# Shaping a minibinder against Cas2

How does a small helical protein hold on to a surface that is oily in some places and charged in others? This site on bacterial Cas2, a CRISPR-associated endoribonuclease, sets nonpolar strand residues beside loops and a helix bearing polar and charged groups. A partner has to cover the former while accommodating the latter.

Target sequence: MSTRGWYLVAYDVRDDARLRRTAKLLEGYGERVQYSVFRCHLSTREEEKLRWDLTRLLVKEDGWLIVPVCESCIKRLRKRDTRAAWPEDPPGHVII

Starting binder, 63 residues: MSLKEVMVERFFNIFIRGDERNGFSEEEALERGEELIREYFDDEEYRIYLRTLREYIRRRRSQ

Backbone model:
Amino acid sequence: MSTRGWYLVAYDVRDDARLRRTAKLLEGYGERVQYSVFRCHLSTREEEKLRWDLTRLLVKEDGWLIVPVCESCIKRLRKRDTRAAWPEDPPGHVII
Amino acid sequence: MSLKEVMVERFFNIFIRGDERNGFSEEEALERGEELIREYFDDEEYRIYLRTLREYIRRRRSQ
């Protein structure tokens, strides 16, 4: 359960202040890959917390989605995109 | 199966509308979305994206 996966987080936020807060929140979880899309490396617990944070921050008129990236896509990206940082999973986030 | 369809269709709509709000034209937004789908989505998800795109364009042309 300490294994982390890669996710895309996309959003359509209708208010400039909420937009800035959403981007700031997501910068704590991952890296921007497009104007309205972040790439995040999350455990299950971290994904649940992010979903909770977005639910609290955003309102009904906003849109957002967290999308898991499949393992075959990740392997393909690591081989082809040497410019983009795709850090390998650390050997768990165990505290030693 | 229907979960993947919902996900891809929602992603398409969120991304297109988000990029337009950030000043990208519809054409730029569609191009950027295709780039993401090619890189981050599997073959089934990509096929769903292409269907969603075709339906989107059809609706625009009927306007």
């Amino acid at each position: 359960m300490s294994t982390r996966g890669w996710y895309l987080v996309a959003y359509d936020v209708r208010d400039d202040a909420r937009l800035r807060r959403t981007a700031k929140l997501l910068e704590g979880y991952g890296e921007r890959v497009q104007y309205s899309v972040f790439r995040c490396h999350l455990s299950t617990r971290e994904e649940e917390k992010l979903r909770w944070d977005l639910t609290r921050l955003l309102v009904k008129e906003d849109g957002w989605l967290i999308v898991p990236v499949c393992e075959s896509c990740i392997k393909r990206l690591r081989k082809r995109d040497t410019r983009a940082a795709w850090p390998e999973d650390p050997p768990g986030h165990v505290i030693i | 199966m229907s979960l993947k369809e919902v996900m891809v269709e929602r992603f398409f709509n969120i991304f297109i509308r988000g990029d337009e709000r950030n000043g990208f034209s519809e054409e730029e937004a569609l191009e950027r979305g295709e780039e993401l789908i090619r890189e981050y989505f599997d073959d089934e998800e990509y096929r769903i994206y292409l269907r969603t795109l075709r339906e989107y364009i059809r609706r625009r042309r009927s306007q």

Every structure here is computed, and so is every verdict on whether binding rises, falls or holds. Each mutant is built on, and compared with, the best design so far, called the baseline. Mutation positions refer to the binder.

## 1. Positions 36 and 41

Do L to N at position 36 and F to W at position 41 improve, impair or maintain binding? They likely impair it severely. In the baseline, binder L36 rests against target Q34 and V37, and binder F41 against target V67. The mutant has no reliable bound structure, so either the polar amide or the larger ring could be responsible.

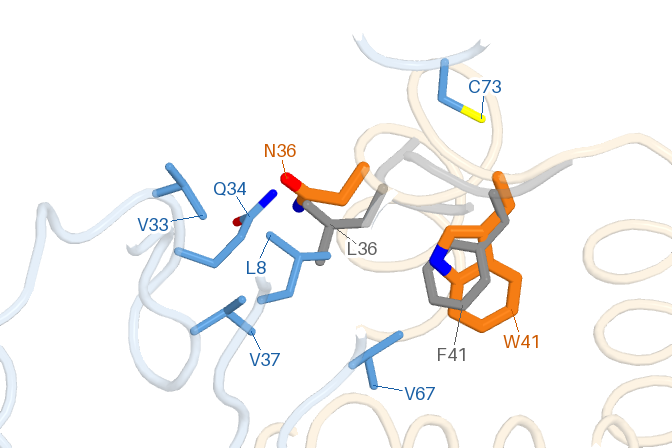
L to N at position 36 and F to W at position 41, overlaid on the baseline pose near target Q34, V37 and V67, with old side chains gray, new ones orange and target residues blue. Only one of the repeated predictions is pictured each time, with dashes for its possible hydrogen bonds; only those that persist from model to model count as bonds in the text.

## 2. Positions 7 and 11

Do M to F at position 7 and F to V at position 11 weaken the interaction? Yes, the prediction is far weaker. From the binder's first helix, M7 meets target V67 and F11 meets target A10. No dependable pose emerges. Both replacements are nonpolar, which suggests that shape matters here as well as oiliness.

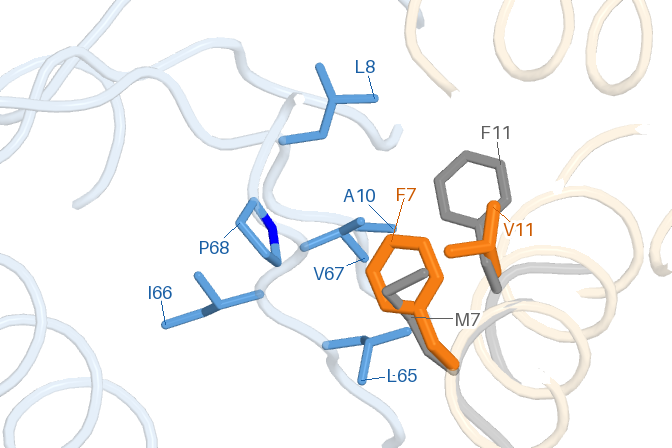
M to F at position 7 and F to V at position 11, overlaid on the baseline pose near target A10 and V67.

## 3. Positions 36 and 39

What is the net effect of L to E at position 36 with E to D at position 39? A large predicted loss, with no credible pose. Binder L36 lies against target Q34 and V37, and binder E39 against target L77. Burying a charge beside valine is plausibly costly, though this pair cannot establish the cause.

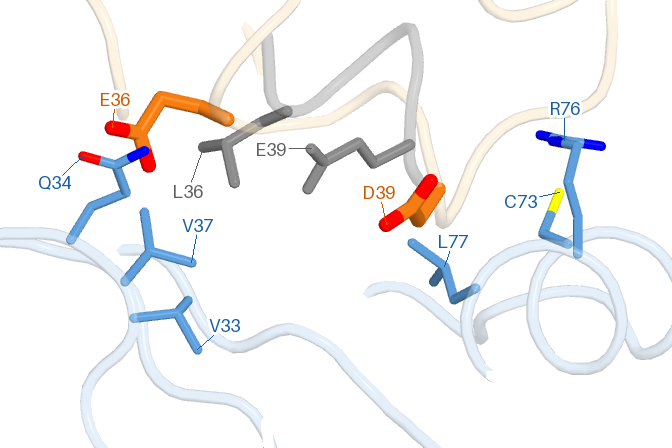
L to E at position 36 and E to D at position 39, overlaid on the baseline pose near target Q34, V37 and L77.

## 4. Position 41

Could F to W at position 41 alone boost affinity? No, it likely reduces it sharply, and the pose is again uncertain. Tryptophan may be too bulky for the loop position where phenylalanine touches target V67. This mutation could by itself account for mutant 1.

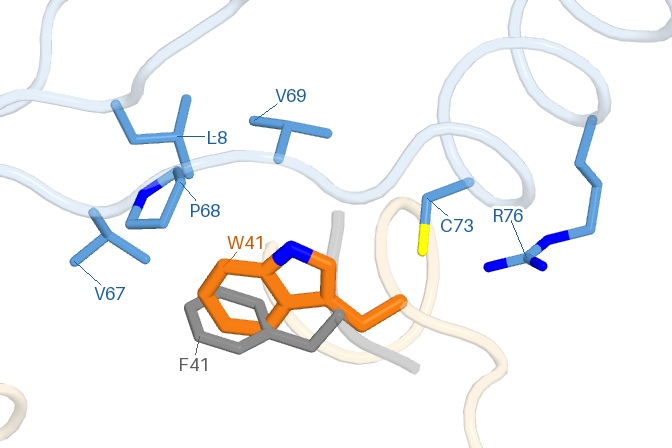
F to W at position 41, overlaid on the baseline pose near target L8, V67 and V69.

## 5. Position 3

Does L to A at position 3 hurt or help? It helps predicted binding, and this mutant becomes the baseline. Neither side chain, near the start of the first helix, makes lasting contact with Cas2, so the contacts do not explain the gain.

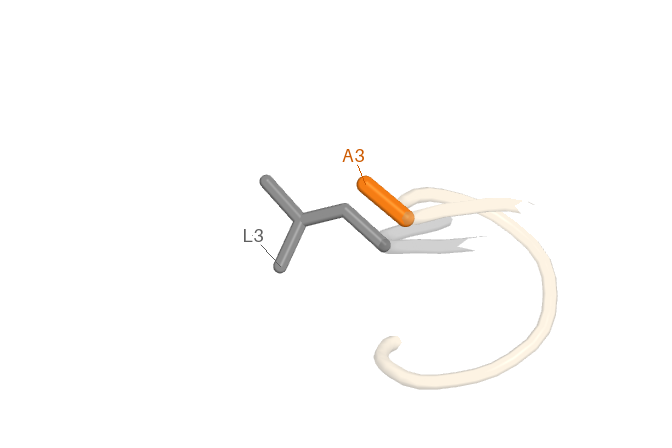
L to A at position 3, with no target residue close enough to draw.

## 6. Positions 17 and 18

Does the mutant with R to G at position 17 and G to A at position 18 bind less well? No, it is predicted to bind better, and both mutations join the baseline. Binder R17 leaned on target D12, which glycine only grazes, while the new A18 settles against that aspartate.

Binder R21 gains a salt bridge to target D12, although it nears the like-charged target R14 and loses hydrogen bonds to the backbone of target V13 and R14. Binder D19 also loses its hydrogen bond to target S36. Closer packing around the aspartate may outweigh these costs, but neither mutation can claim the credit alone.

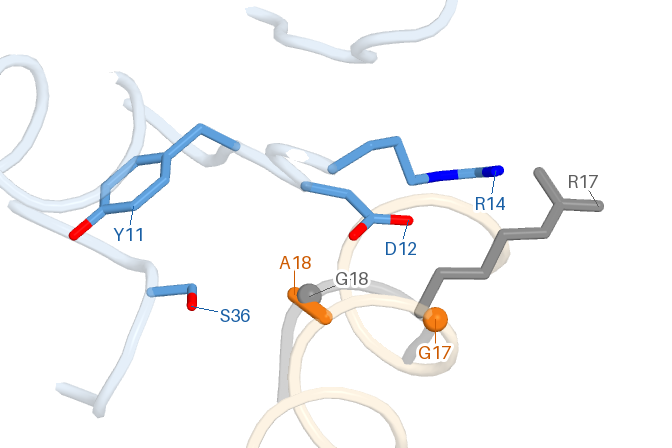
R to G at position 17 and G to A at position 18, beside target Y11, D12, R14 and S36.

## 7. Positions 10 and 14

Would R to I at position 10 and I to Y at position 14 improve, impair or maintain binding? They likely impair it greatly, leaving no trustworthy pose. Binder R10 hydrogen-bonds to the backbone of target W64 and touches target L65, while binder I14 nestles among target A10, Y11, G63 and W64. Isoleucine cannot supply that side-chain bond, and tyrosine may overfill the hollow.

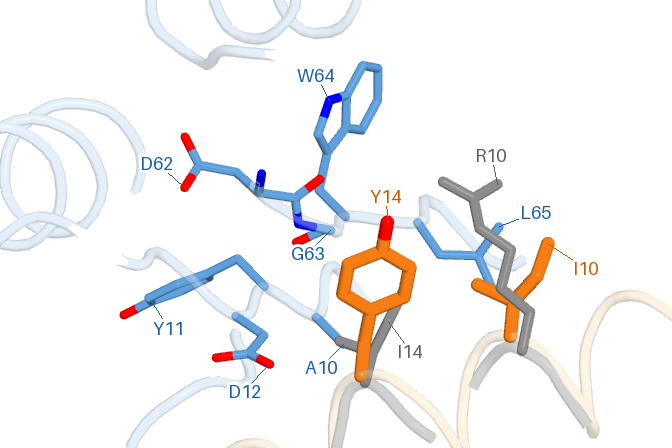
R to I at position 10 and I to Y at position 14, overlaid on the baseline pose near target A10, Y11, G63, W64 and L65.

## 8. Positions 11 and 15

Do F to V at position 11 and F to Y at position 15 weaken the interaction? Yes, heavily in the prediction, and the placement becomes unreliable. Binder F11 covers target L8 and A10, and binder F15 covers target Q34 and V37. Valine offers less surface, and tyrosine adds a hydroxyl that needs a partner. Mutant 2 shares the valine, making it a suspect without isolating it.

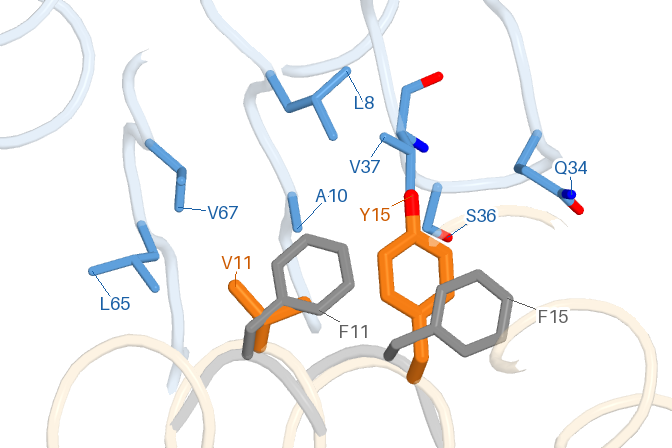
F to V at position 11 and F to Y at position 15, overlaid on the baseline pose near target L8, A10, Q34 and V37.

## 9. Position 14

What is the net effect of I to L at position 14? Essentially none is predicted, so the baseline keeps isoleucine. Leucine retains target A10, Y11, G63 and W64 and also reaches target D12. The hollow apparently accepts either branching pattern at this size.

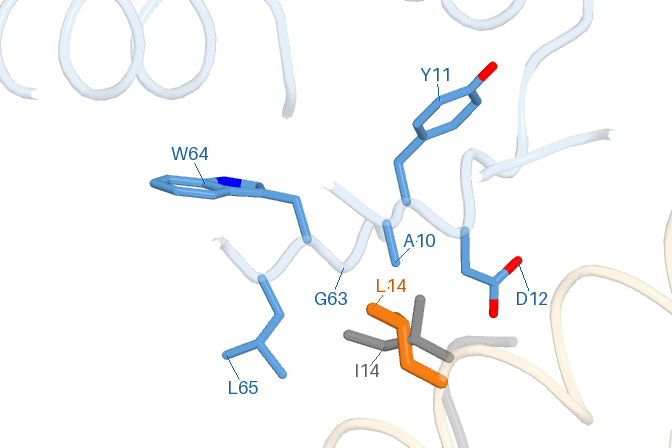
I to L at position 14, among target A10, Y11, D12, G63 and W64.

## 10. Positions 22 and 30

Could N to A at position 22 with L to V at position 30 boost affinity? Yes, a large boost is predicted, and both enter the baseline. Alanine lies against target Y35 as asparagine did, and neither residue at position 30, in the second helix, holds steady contact with Cas2. Elsewhere, binder D42 now touches target C70. Alanine may suit the helix and the aromatic neighbor better, but the two mutations' contributions cannot be separated.

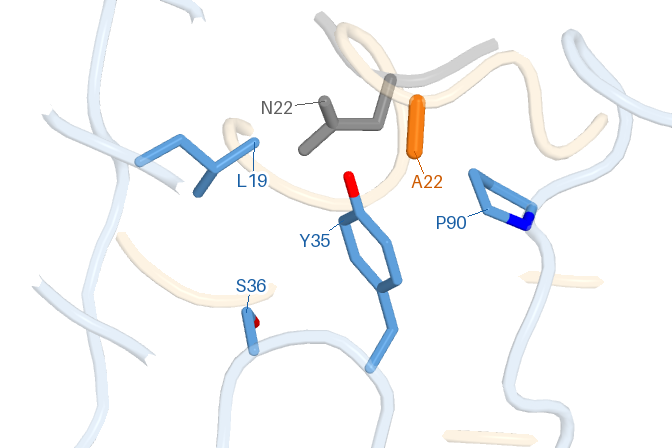
N to A at position 22, near target Y35 and S36.

## 11. Position 28

Does E to D at position 28 hurt or help? Neither, by prediction, and the baseline stands. This second-helix position keeps its charge and has no consistent target contact with either acid.

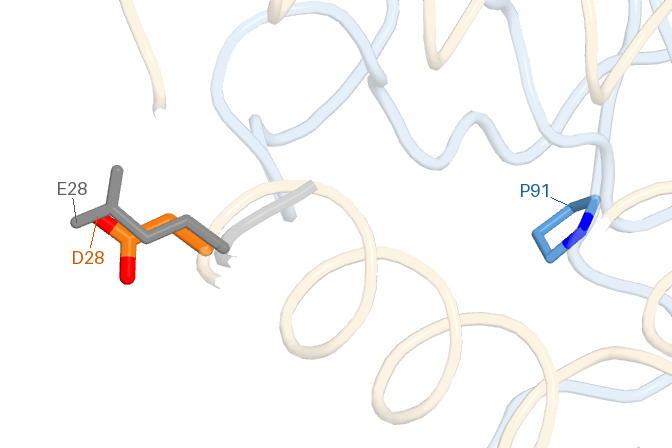
E to D at position 28, near target P91.

## 12. Positions 11 and 36

Does the mutant with F to Y at position 11 and L to F at position 36 bind less well? Yes, its modelled binding is weaker. Binder Y11 keeps target A10 but loses target L8, while binder F36 adds target L8 and V33 to leucine's contacts. Meanwhile, binder F15 leaves target V37, and binder R32 loses its packing and backbone hydrogen bond with target Q34. The added bulk may push neighbors out of place.

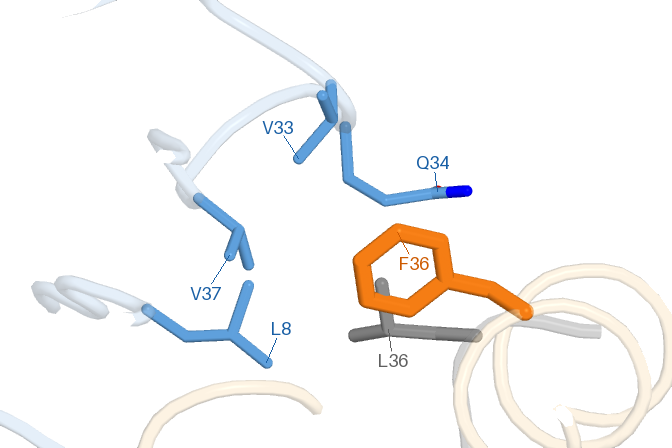
L to F at position 36, beside target L8, V33, Q34 and V37.

## 13. Positions 23 and 39

Do G to K at position 23 and E to D at position 39 improve, impair or maintain binding? They likely maintain it, and neither is kept. Loop position 23 stays clear of Cas2. Binder D39 preserves a backbone hydrogen bond to target R76 and contact with target L77, and adds a salt bridge to target R80, with no evident net benefit. That tolerance points toward position 36 as the trouble in mutant 3.

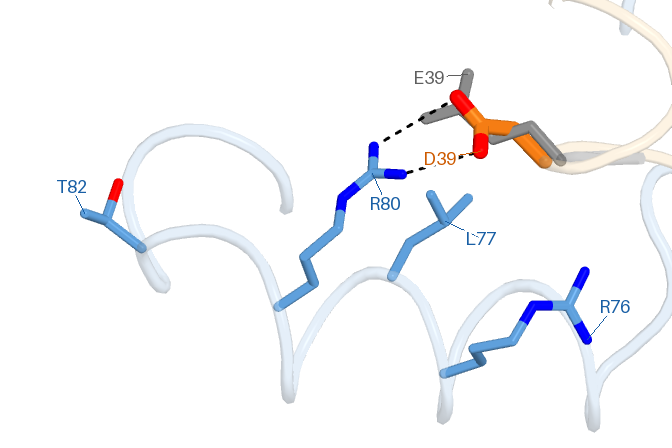
E to D at position 39, beside target R76, L77 and R80.

## 14. Position 24

Does F to V at position 24 weaken the interaction? No, predicted binding is essentially unaffected, and the baseline stays. Valine gives up the loop phenylalanine's contact with target Y35, which suggests that contact contributes little.

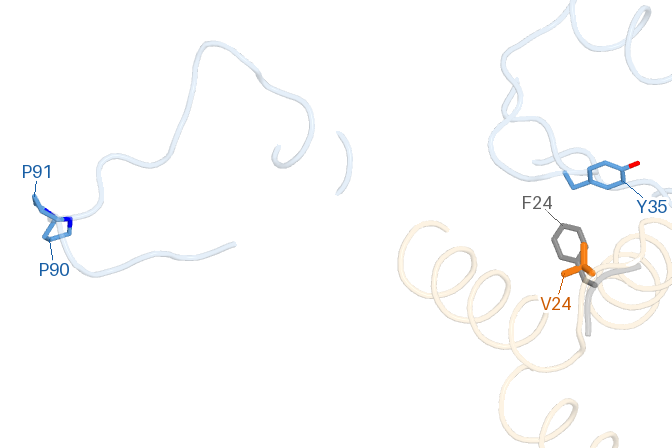
F to V at position 24, near target Y35, P90 and P91.

## 15. Positions 18 and 32

What is the net effect of A to T at position 18 with R to E at position 32? A predicted loss. Threonine keeps alanine's contact with target D12, hydrogen-bonds to it and to the backbone of target Y11, and touches target Y35 and S36. Binder E32 retains the backbone hydrogen bond to target Q34 but loses arginine's side-chain bond and packing. Either that loss or the cost of burying threonine's hydroxyl could outweigh the new bonds.

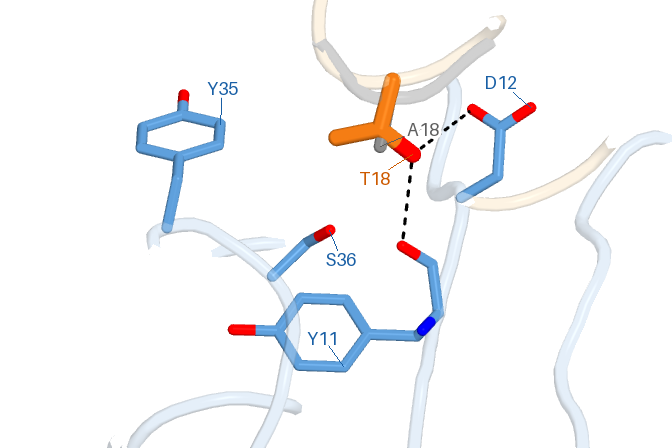
A to T at position 18, among target Y11, D12, Y35 and S36.

## 16. Position 36

Could L to M at position 36 boost affinity? No, it likely reduces it. Methionine touches the same target Q34 and V37, so the contacts alone give no reason. Leucine's compact, branched shape may fit best, consistent with the setbacks in mutants carrying N, E or F here.

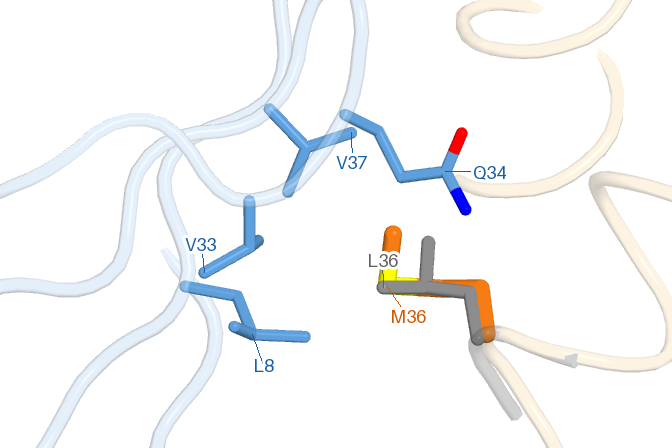
L to M at position 36, beside target Q34 and V37.

## 17. Positions 14 and 18

Do I to T at position 14 and A to D at position 18 hurt or help? They hurt predicted binding badly, and no convincing pose remains. Threonine would bring polarity into the hollow by target A10 and W64, and aspartate would put a negative charge against target D12. Either could be disruptive.

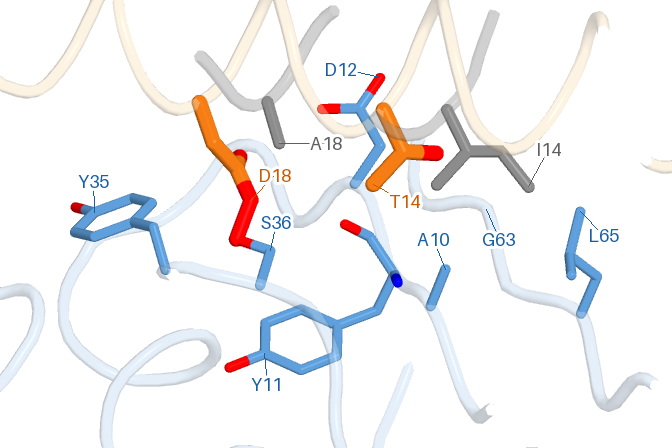
I to T at position 14 and A to D at position 18, overlaid on the baseline pose near target A10, Y11, D12 and G63.

## What does Cas2 ask of a binder?

The best design is mutant 10, with a confidently modelled interface and far better predicted binding than the start. It carries L to A at position 3, R to G at 17, G to A at 18, N to A at 22 and L to V at 30.

Final sequence: MSAKEVMVERFFNIFIGADERAGFSEEEAVERGEELIREYFDDEEYRIYLRTLREYIRRRRSQ

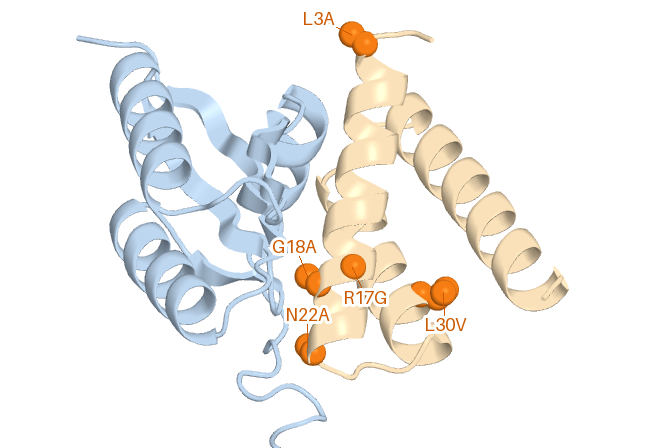
The final complex, with the target pale blue, the binder pale orange and side chains that differ from the start as orange spheres.

The predictions favor a closely fitted nonpolar core over target L8, A10, V37 and V67: binder M7, F11, F15 and L36, with isoleucine or leucine at 14. Of these, only positions 14 and 36 are varied alone. Binder Y40, never mutated, extends the patch to target V69 and L77.

Around that core, they favor alanines at binder positions 18 and 22, facing target D12 and Y35, and keeping binder R10, R21 and R32 to bond with target W64, D12 and Q34. Binder positions 23, 24, 28 and 39 tolerate the replacements tried.

They disfavor tryptophan at binder position 41 and methionine at 36 and, on the evidence of paired mutations, polar or oversized residues at 14 and 36 or an acid at 18. Extra contacts alone do not promise better predicted binding.